Substitutions in a minibinder against an AraC family regulator

The target was an AraC family transcriptional regulator from Alphaproteobacteria, possibly a single domain of it. Its site was mostly helical, with methionine, leucine and alanine side chains lying among polar and charged ones.

Target sequence: MIEFGSGRATTIKLAEHRVFSDSFKPLYNQGMGLVEEAAEYLDGEGRAEAKLLSQAGATLYAAESMRLTTRLMQLASWLLLQRAANAGEMTREQVAAEKSKVRLDTHSPQDQALGWAELPAAFRDLVVRSLRLQDLVRRMDEEIYGSLAPDADDAEGLNTNPVFDQITLLKTAFGHR

Starting binder, 72 residues: PTILEFARVIRLIGNIRQEYLENSDDDEEDRRDFEKKFRRAVEVLRSLPPGKKSKRIFRLFINRFLFFLYFF

This is the structural model for those sequences.
């Protein structure tokens, strides 16, 4: 075992893990805090405020609530996976494989949708912050995997077809033994 | 029970719901099919061992939004 070469490579990878952990903790706290805040709002004041909306506003509120909660579930999944990786509970390869299956591409038409301006300001704020969080998480995901951007072998591993991964996951969740 | 299993189930639930939102055409049969898949995925989440604050928060979060899916 050549200690010089191995030591340098290990040191660089340890430094990358330290940087990710320092940058990750604020993002994790922000994301989990947003999840809690959104849940509290939607179950509390959001119910009362939604009752005051016009038909168009209420329809949009329902649609955006579904998008918001879906977005936050995807983000929470990513954050939990990265937390496990930072704690050494998973190999880097296990984390990368699981994270490639997380969708970070939900959309909101925002002010292009009829009724957006009628939505409660607090609700619009949650939507905007969740989209910003999605962008931040996508950037961190690229930094982690981009800095680990591998030799040609990993490039041939290509981002897998998400539909294929989704089918495999459903079999695991419902029928796997 | 691992954080991996928890994260996988949350991702599954999110993916099912996102697919529904992207492909919904107000077909009542399609909506019932997605509700069935969603309910089954939530049952898997509920079958995971209790213990983590994040898991508790997400169980509350998911349970509240089942009512919204049922209404639409």
């Amino acid at each position: 075992m050549i200690e010089f070469g191995s030591g340098r490579a290990t040191t660089i990878k340890l430094a990358e893990h330290r940087v990710f952990s320092d940058s990750f903790k604020p993002l994790y706290n922000q994301g989990m805090g947003l999840v809690e805040e959104a849940a509290e709002y939607l179950d509390g004041e959001g119910r009362a405020e939604a009752k005051l909306l016009s038909q168009a506003g209420a329809t949009l509120y329902a649609a955006e609530s579904m998008r918001l909660t879906t977005r936050l579930m995807q983000l929470a999944s990513w954050l939990l996976l990265q937390r496990a990786a930072n704690a050494g509970e998973m190999t880097r390869e296990q984390v990368a494989a699981e994270k490639s299956k997380v969708r970070l591409d939900t959309h909101s038409p925002q002010d292009q949708a009829l009724g957006w301006a009628e939505l409660p300001a607090a609700f619009r704020d949650l939507v905007v912050r969740s989209l910003r969080l999605q962008d931040l998480v996508r950037r961190m995901d690229e930094e982690i995997y981009g800095s680990l951007a591998p030799d040609a072998d990993d490039a041939e591993g290509l981002n897998t077809n998400p539909v294929f991964d989704q089918i495999t996951l459903l079999k695991t969740a419902f029928g796997h033994r | 029970p691992t954080i991996l299993e928890f994260a996988r189930v949350i991702r599954l639930i999110g993916n099912i719901r996102q697919e529904y939102l992207e492909n919904s055409d107000d077909d009542e049969e399609d909506r019932r099919d997605f509700e069935k898949k969603f309910r089954r995925a939530v049952e898997v989440l509920r079958s995971l061992p209790p213990g983590k604050k994040s898991k508790r928060i997400f169980r509350l979060f998911i349970n509240r939004f089942l009512f919204f899916l049922y209404f639409f």

All structures and binding effects described here were computed, and none was measured.

Round 1. The way I see it, I3K, R11Y, A41L and F65I together were a large loss for predicted binding. On binder helix 1, I3 had rested against target L80 and A84, and R11 had formed a salt bridge and a backbone hydrogen bond with target E98. On helix 3, F65 had touched target T69, while A41 on helix 2 had no steady partner. The variant could not be placed reliably, leaving the cause unresolved. The starting design stayed.

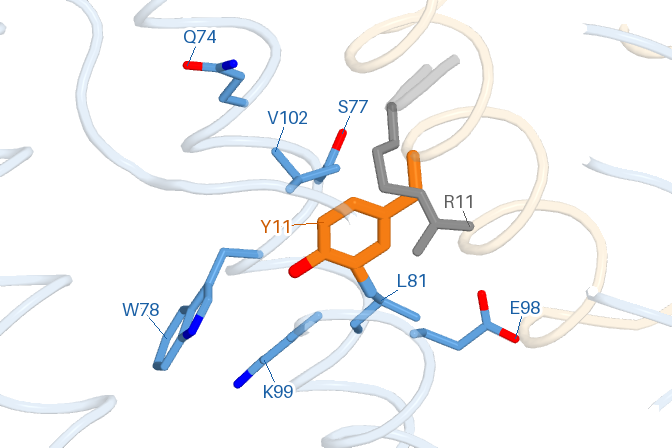
R11Y near target S77, L81, E98 and V102, with the old side chain gray, the new one orange and target residues blue. Each close-up shows one of several predicted models, with close polar atoms joined by dashes; only those that persist from model to model count as bonds in the text.

Round 2. Following I13L, the modelled complex showed impaired binding. Binder I13, on helix 1, had leaned on target M73, and with leucine there was no dependable pose. The two residues are equal in size, so isoleucine's branching near the backbone may have mattered to the fit. I13 was kept.

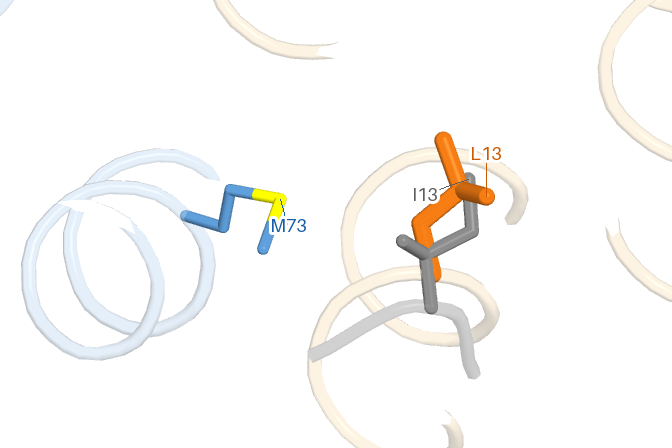
I13L beside target M73.

Round 3. Entry — G14V, Q18R, E19L and R64S: a large predicted regression from the running best. Binder Q18 had hydrogen-bonded to target Q74 and D105 beside target R103, and G14 had grazed target T70, M73 and Q74. Binder E19 had made little contact, and R64 had sat near target R47. Valine may have crowded the interface, or the new arginine repelled R103, but no trustworthy pose emerged to check either idea. All four were dropped.

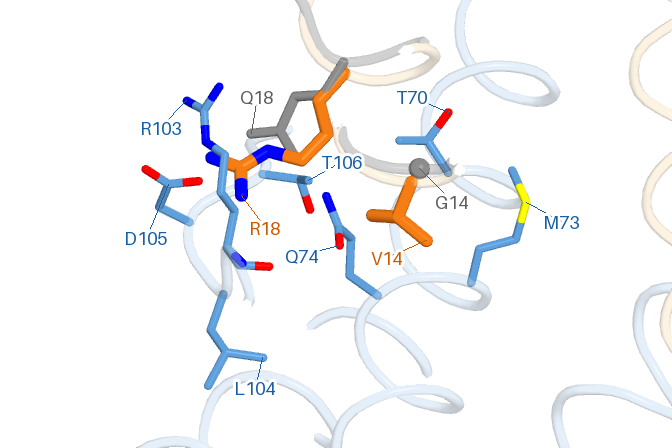
Q18R and G14V overlaid on the earlier pose, near target T70, M73, Q74, R103 and D105.

Round 4. The way I see it, R64N was a large gain for predicted binding. Arginine on binder helix 3 had put a positive charge close to target R47, whereas the shorter, neutral asparagine hydrogen-bonded to target S65. The pose shifted, and binder R17 gained a hydrogen bond to target T70 and packing against T69 and M73. Binder I3 left target A84, and binder F65 left target T69. Relief of charge repulsion was a plausible cause. This became the running best.

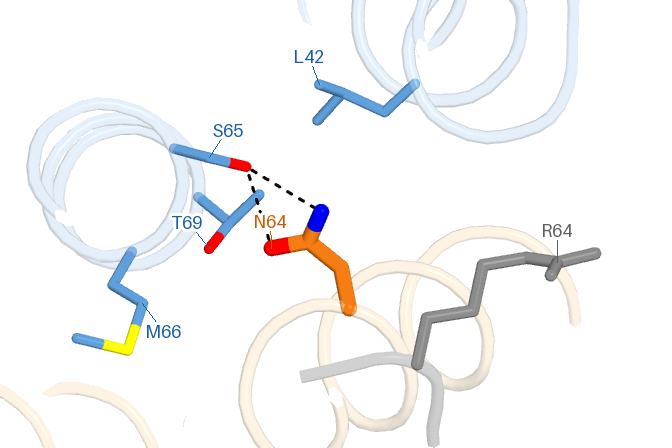
R64N near target L42, S65, M66 and T69, with the old binder overlaid on the new pose.

Round 5. Following I13A, the modelled complex showed greatly impaired binding. Alanine scarcely reached target M73, which isoleucine had covered. Binder R17 also gave up its T69 packing and T70 hydrogen bond on the target for contact with M66. Together with the leucine result, this suggested that the position needed both isoleucine's bulk and its shape. I13 stayed.

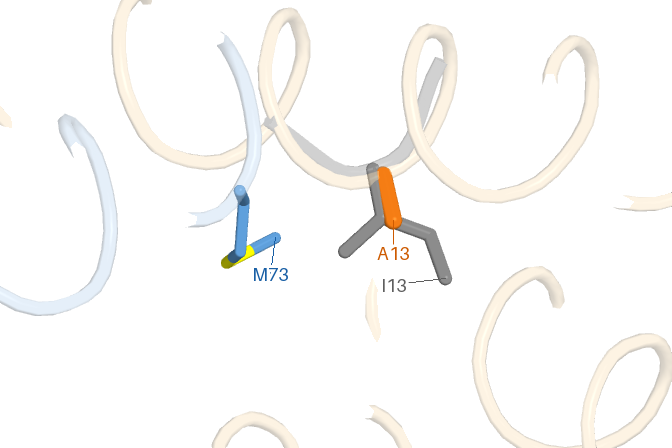
I13A beside target M73.

Round 6. Entry — I10M and F71L: a large predicted regression from the running best. Binder I10 had lain against target M73 and S77, but methionine kept only M73, and binder R11 lost its hydrogen bond to the target E98 backbone. Binder position 71 had no steady contact before or after. That pointed toward the flexible methionine without isolating it. Neither substitution was kept.

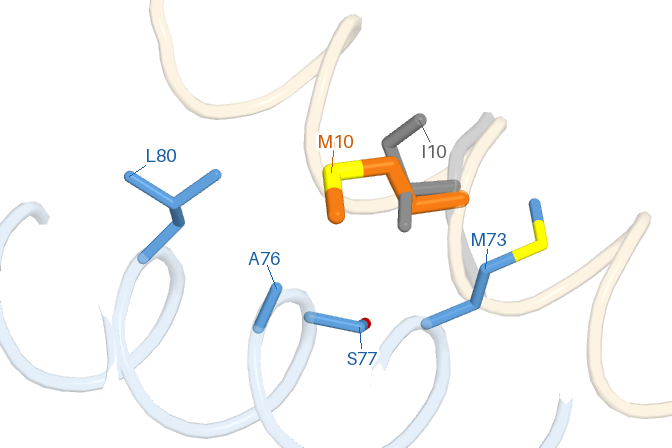
I10M near target M73, A76, S77 and L80.

Round 7. The way I see it, I3Q with L60I was a gain for predicted binding. On binder helix 3, I60 kept leucine's contact with target D43 and added A39. Binder Q3 only brushed target L80 and R83, where isoleucine had packed. A closer fit against the small alanine may have helped, though the two effects could not be separated. Both joined the running best.

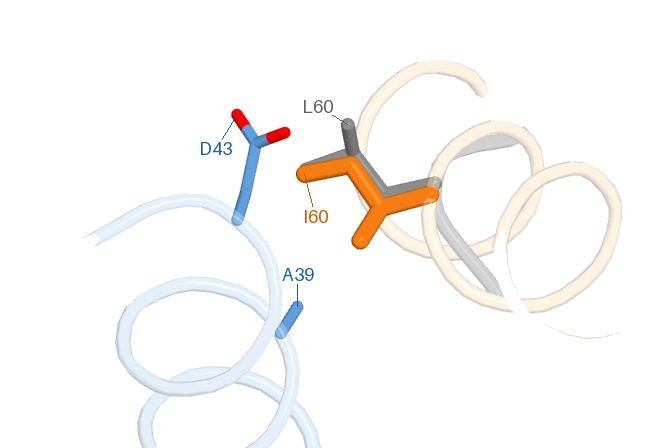
L60I beside target A39 and D43.

Round 8. Following R8A and I10L, the modelled complex showed greatly impaired binding. Alanine removed binder R8's salt bridge to target E98, and L10 merely skimmed target M73, where isoleucine had been seated. Binder R11 again lost its backbone hydrogen bond with E98. Lost charge pairing and looser hydrophobic packing could each have contributed. The pair was discarded.

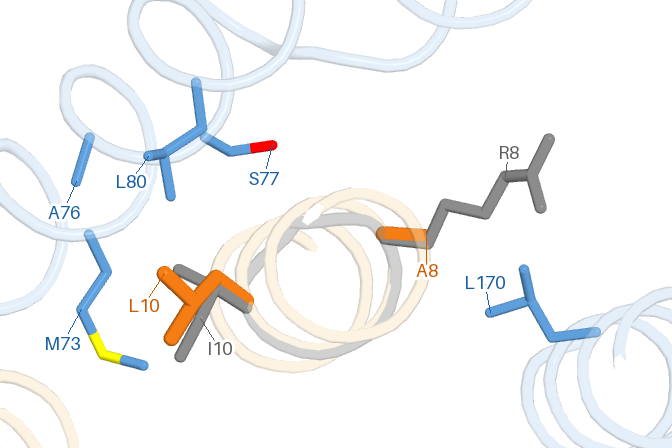
I10L and R8A, with the old binder overlaid on the new pose and target M73, A76, S77 and L80 drawn.

Round 9. Entry — R8A, I60V, N64D and L69M: a large predicted regression from the running best. Binder position 8 again lost its salt bridge to target E98. V60 still met target A39 and D43, D64 hydrogen-bonded to target S65, and M69 lost leucine's faint contact with target M66. R8A was the recurring suspect, although placing aspartate's charge in the interface may also have been costly. Nothing carried forward.

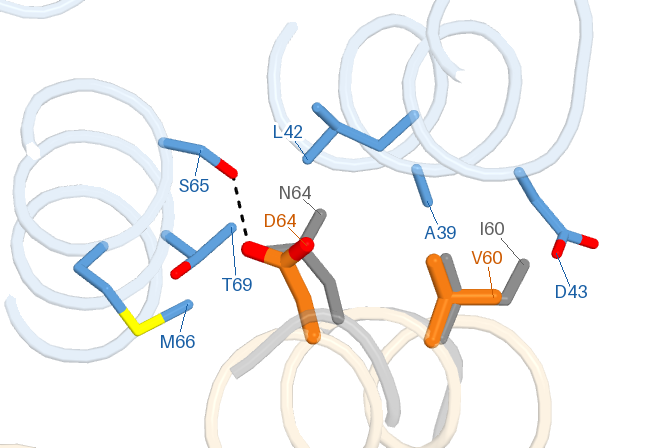
I60V and N64D near target A39, D43, S65 and T69, with the old binder overlaid on the new pose.

Round 10. The way I see it, R11Y with F68P was a loss for predicted binding. Binder Y11 added packing against target S77 and L81 and hydrogen-bonded to E98, but could not supply arginine's salt bridge. Binder F68 had covered target Y61, A62, S65 and M66, whereas proline reached only M66. Proline also lacks a backbone amide hydrogen and may have strained helix 3. The running best stood.

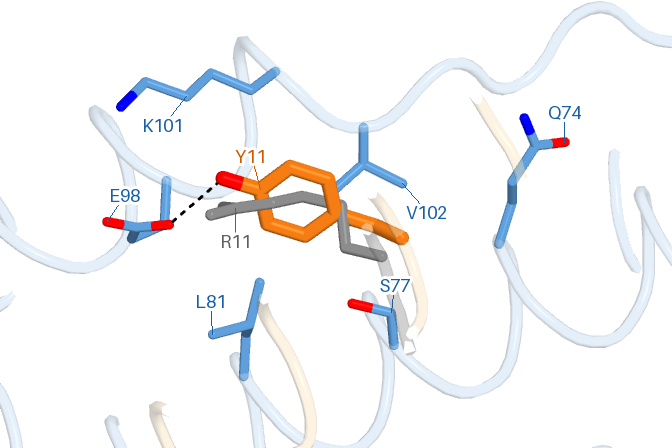
R11Y among target S77, L81, E98, K101 and V102.

Round 11. Following R8E, R11E, I13A and I60V, predicted binding was greatly impaired. Both binder arginines that had paired with target E98 now shared its negative charge, making repulsion likely. I13A had already fared badly alone, and I60V shortened the side chain facing target A39 and D43. The pose was too uncertain to read new contacts, and the set was dropped.

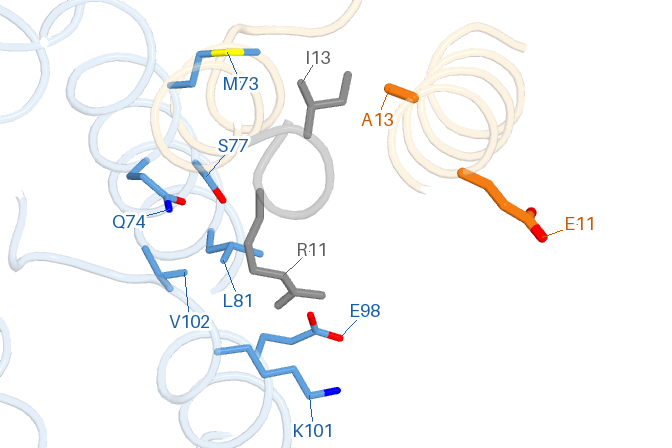
R11E and I13A overlaid on the earlier pose, near target M73, E98, K101 and V102.

Round 12. Entry — R17Q, E19D, Y70F and F71L: a predicted improvement on the running best. Binder D19 formed a salt bridge with target R103, where glutamate had found no steady partner. Q17 kept the hydrogen bond to target T70 while releasing T69 and M73. Binder positions 70 and 71 still had no stable target contact. The new charge pair was a plausible contributor, though untested alone. All four carried forward, and the tolerance of F71L here cast further suspicion on I10M in round 6.

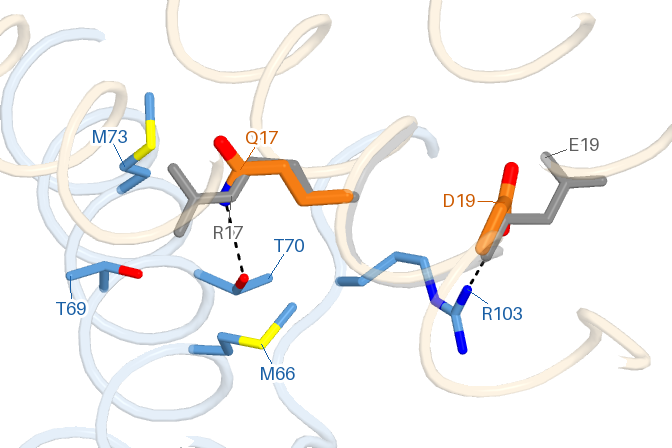
R17Q and E19D near target T69, T70, M73 and R103.

Round 13. The way I see it, L21E, E22D, F61Y and F68L were a loss for predicted binding. Binder E21 traded packing against target R67 for a hydrogen bond to T70, and D22 kept the salt bridge to target R103. Y61 hydrogen-bonded to the target V35 backbone but lost A38, while L68 exchanged target Y61 for S65. Burying polar groups in hydrophobic surroundings may have cost more than the new bonds returned. None was kept.

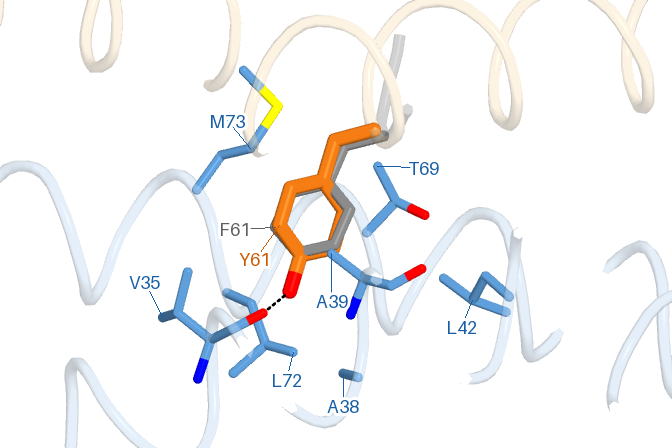
F61Y among target V35, A38, A39, L42, L72 and M73.

Round 14. Following G14A, P50V, F68N and F72L, the modelled complex showed improved binding. Binder A14 settled against target M73 and Q74, which glycine had only grazed; alanine also generally stabilizes helices. The terminal L72 extended its contact from target A62 to T59 and A63. N68 retained target A62 and M66 but lost Y61, and V50, in a binder loop, made no lasting contact. Better packing may have outweighed lost hydrogen bonds, including that from binder N64 to target S65. All four were kept.

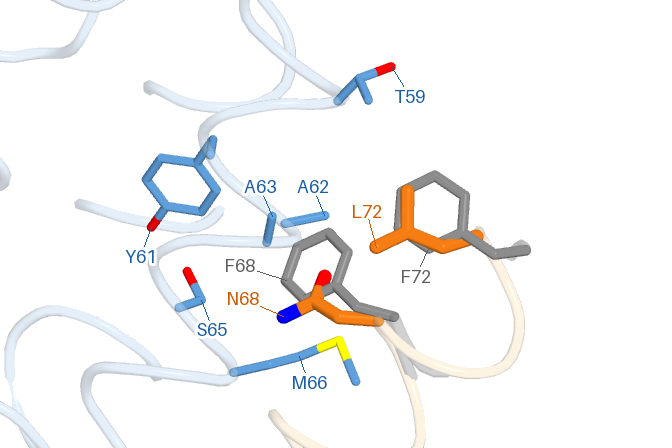
F68N and F72L near target T59, Y61, A62, A63 and M66.

Round 15. Entry — A7L, Q17F, L21Y and F61I: a predicted regression from the running best. Binder I61 lost phenylalanine's contacts with target V35, A38, L42 and L72, suggesting an underfilled pocket. F17 touched target M73 but surrendered the hydrogen bond to T70. L7 preserved alanine's contacts, and Y21 added a hydrogen bond to target R67. The losses at binder positions 61 and 17 seemed the likelier causes, and the set was discarded.

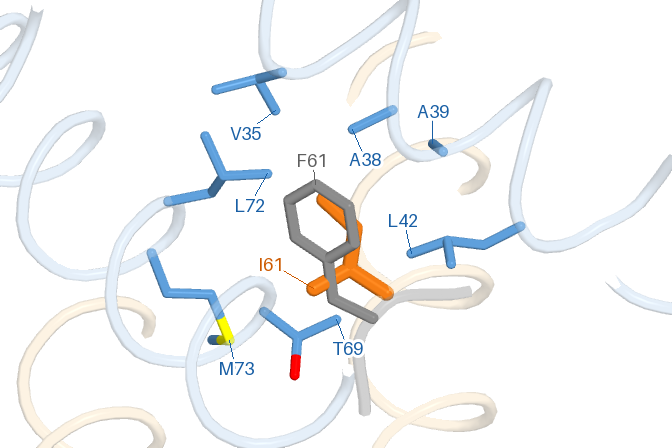
F61I among target V35, A38, A39, L42, T69, L72 and M73.

The best design overall came from round 14, with a confidently modelled interface and much better predicted binding than the start. It carried I3Q, G14A, R17Q, E19D, P50V, L60I, R64N, F68N, Y70F, F71L and F72L.

Final binder: PTQLEFARVIRLIANIQQDYLENSDDDEEDRRDFEKKFRRAVEVLRSLPVGKKSKRIFRIFINNFLFNLFLL

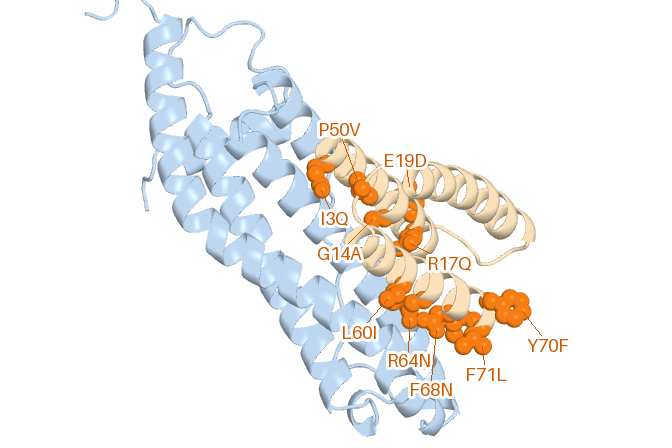
The final complex, with the target pale blue, the binder pale orange and side chains that differ from the start as orange spheres.

The predictions favored a hydrophobic center around target M73, built from binder I10, I13, a small A14, F58 and F61, whose ring also reached target V35, L42 and L72. Binder I60 and L72 extended the packing over target alanines. Around this center, they favored binder R8 and R11 facing target E98, acidic residues at binder 19 and 22 facing target R103, and binder Q17 and Q18 hydrogen-bonding to target T70 and Q74, respectively.

The firmest preferences, from single substitutions, were isoleucine at binder 13 and neutral asparagine over arginine at 64. Combined substitutions argued more tentatively against removing the arginines that face target E98, replacing binder I10 or F61, and putting proline into helix 3.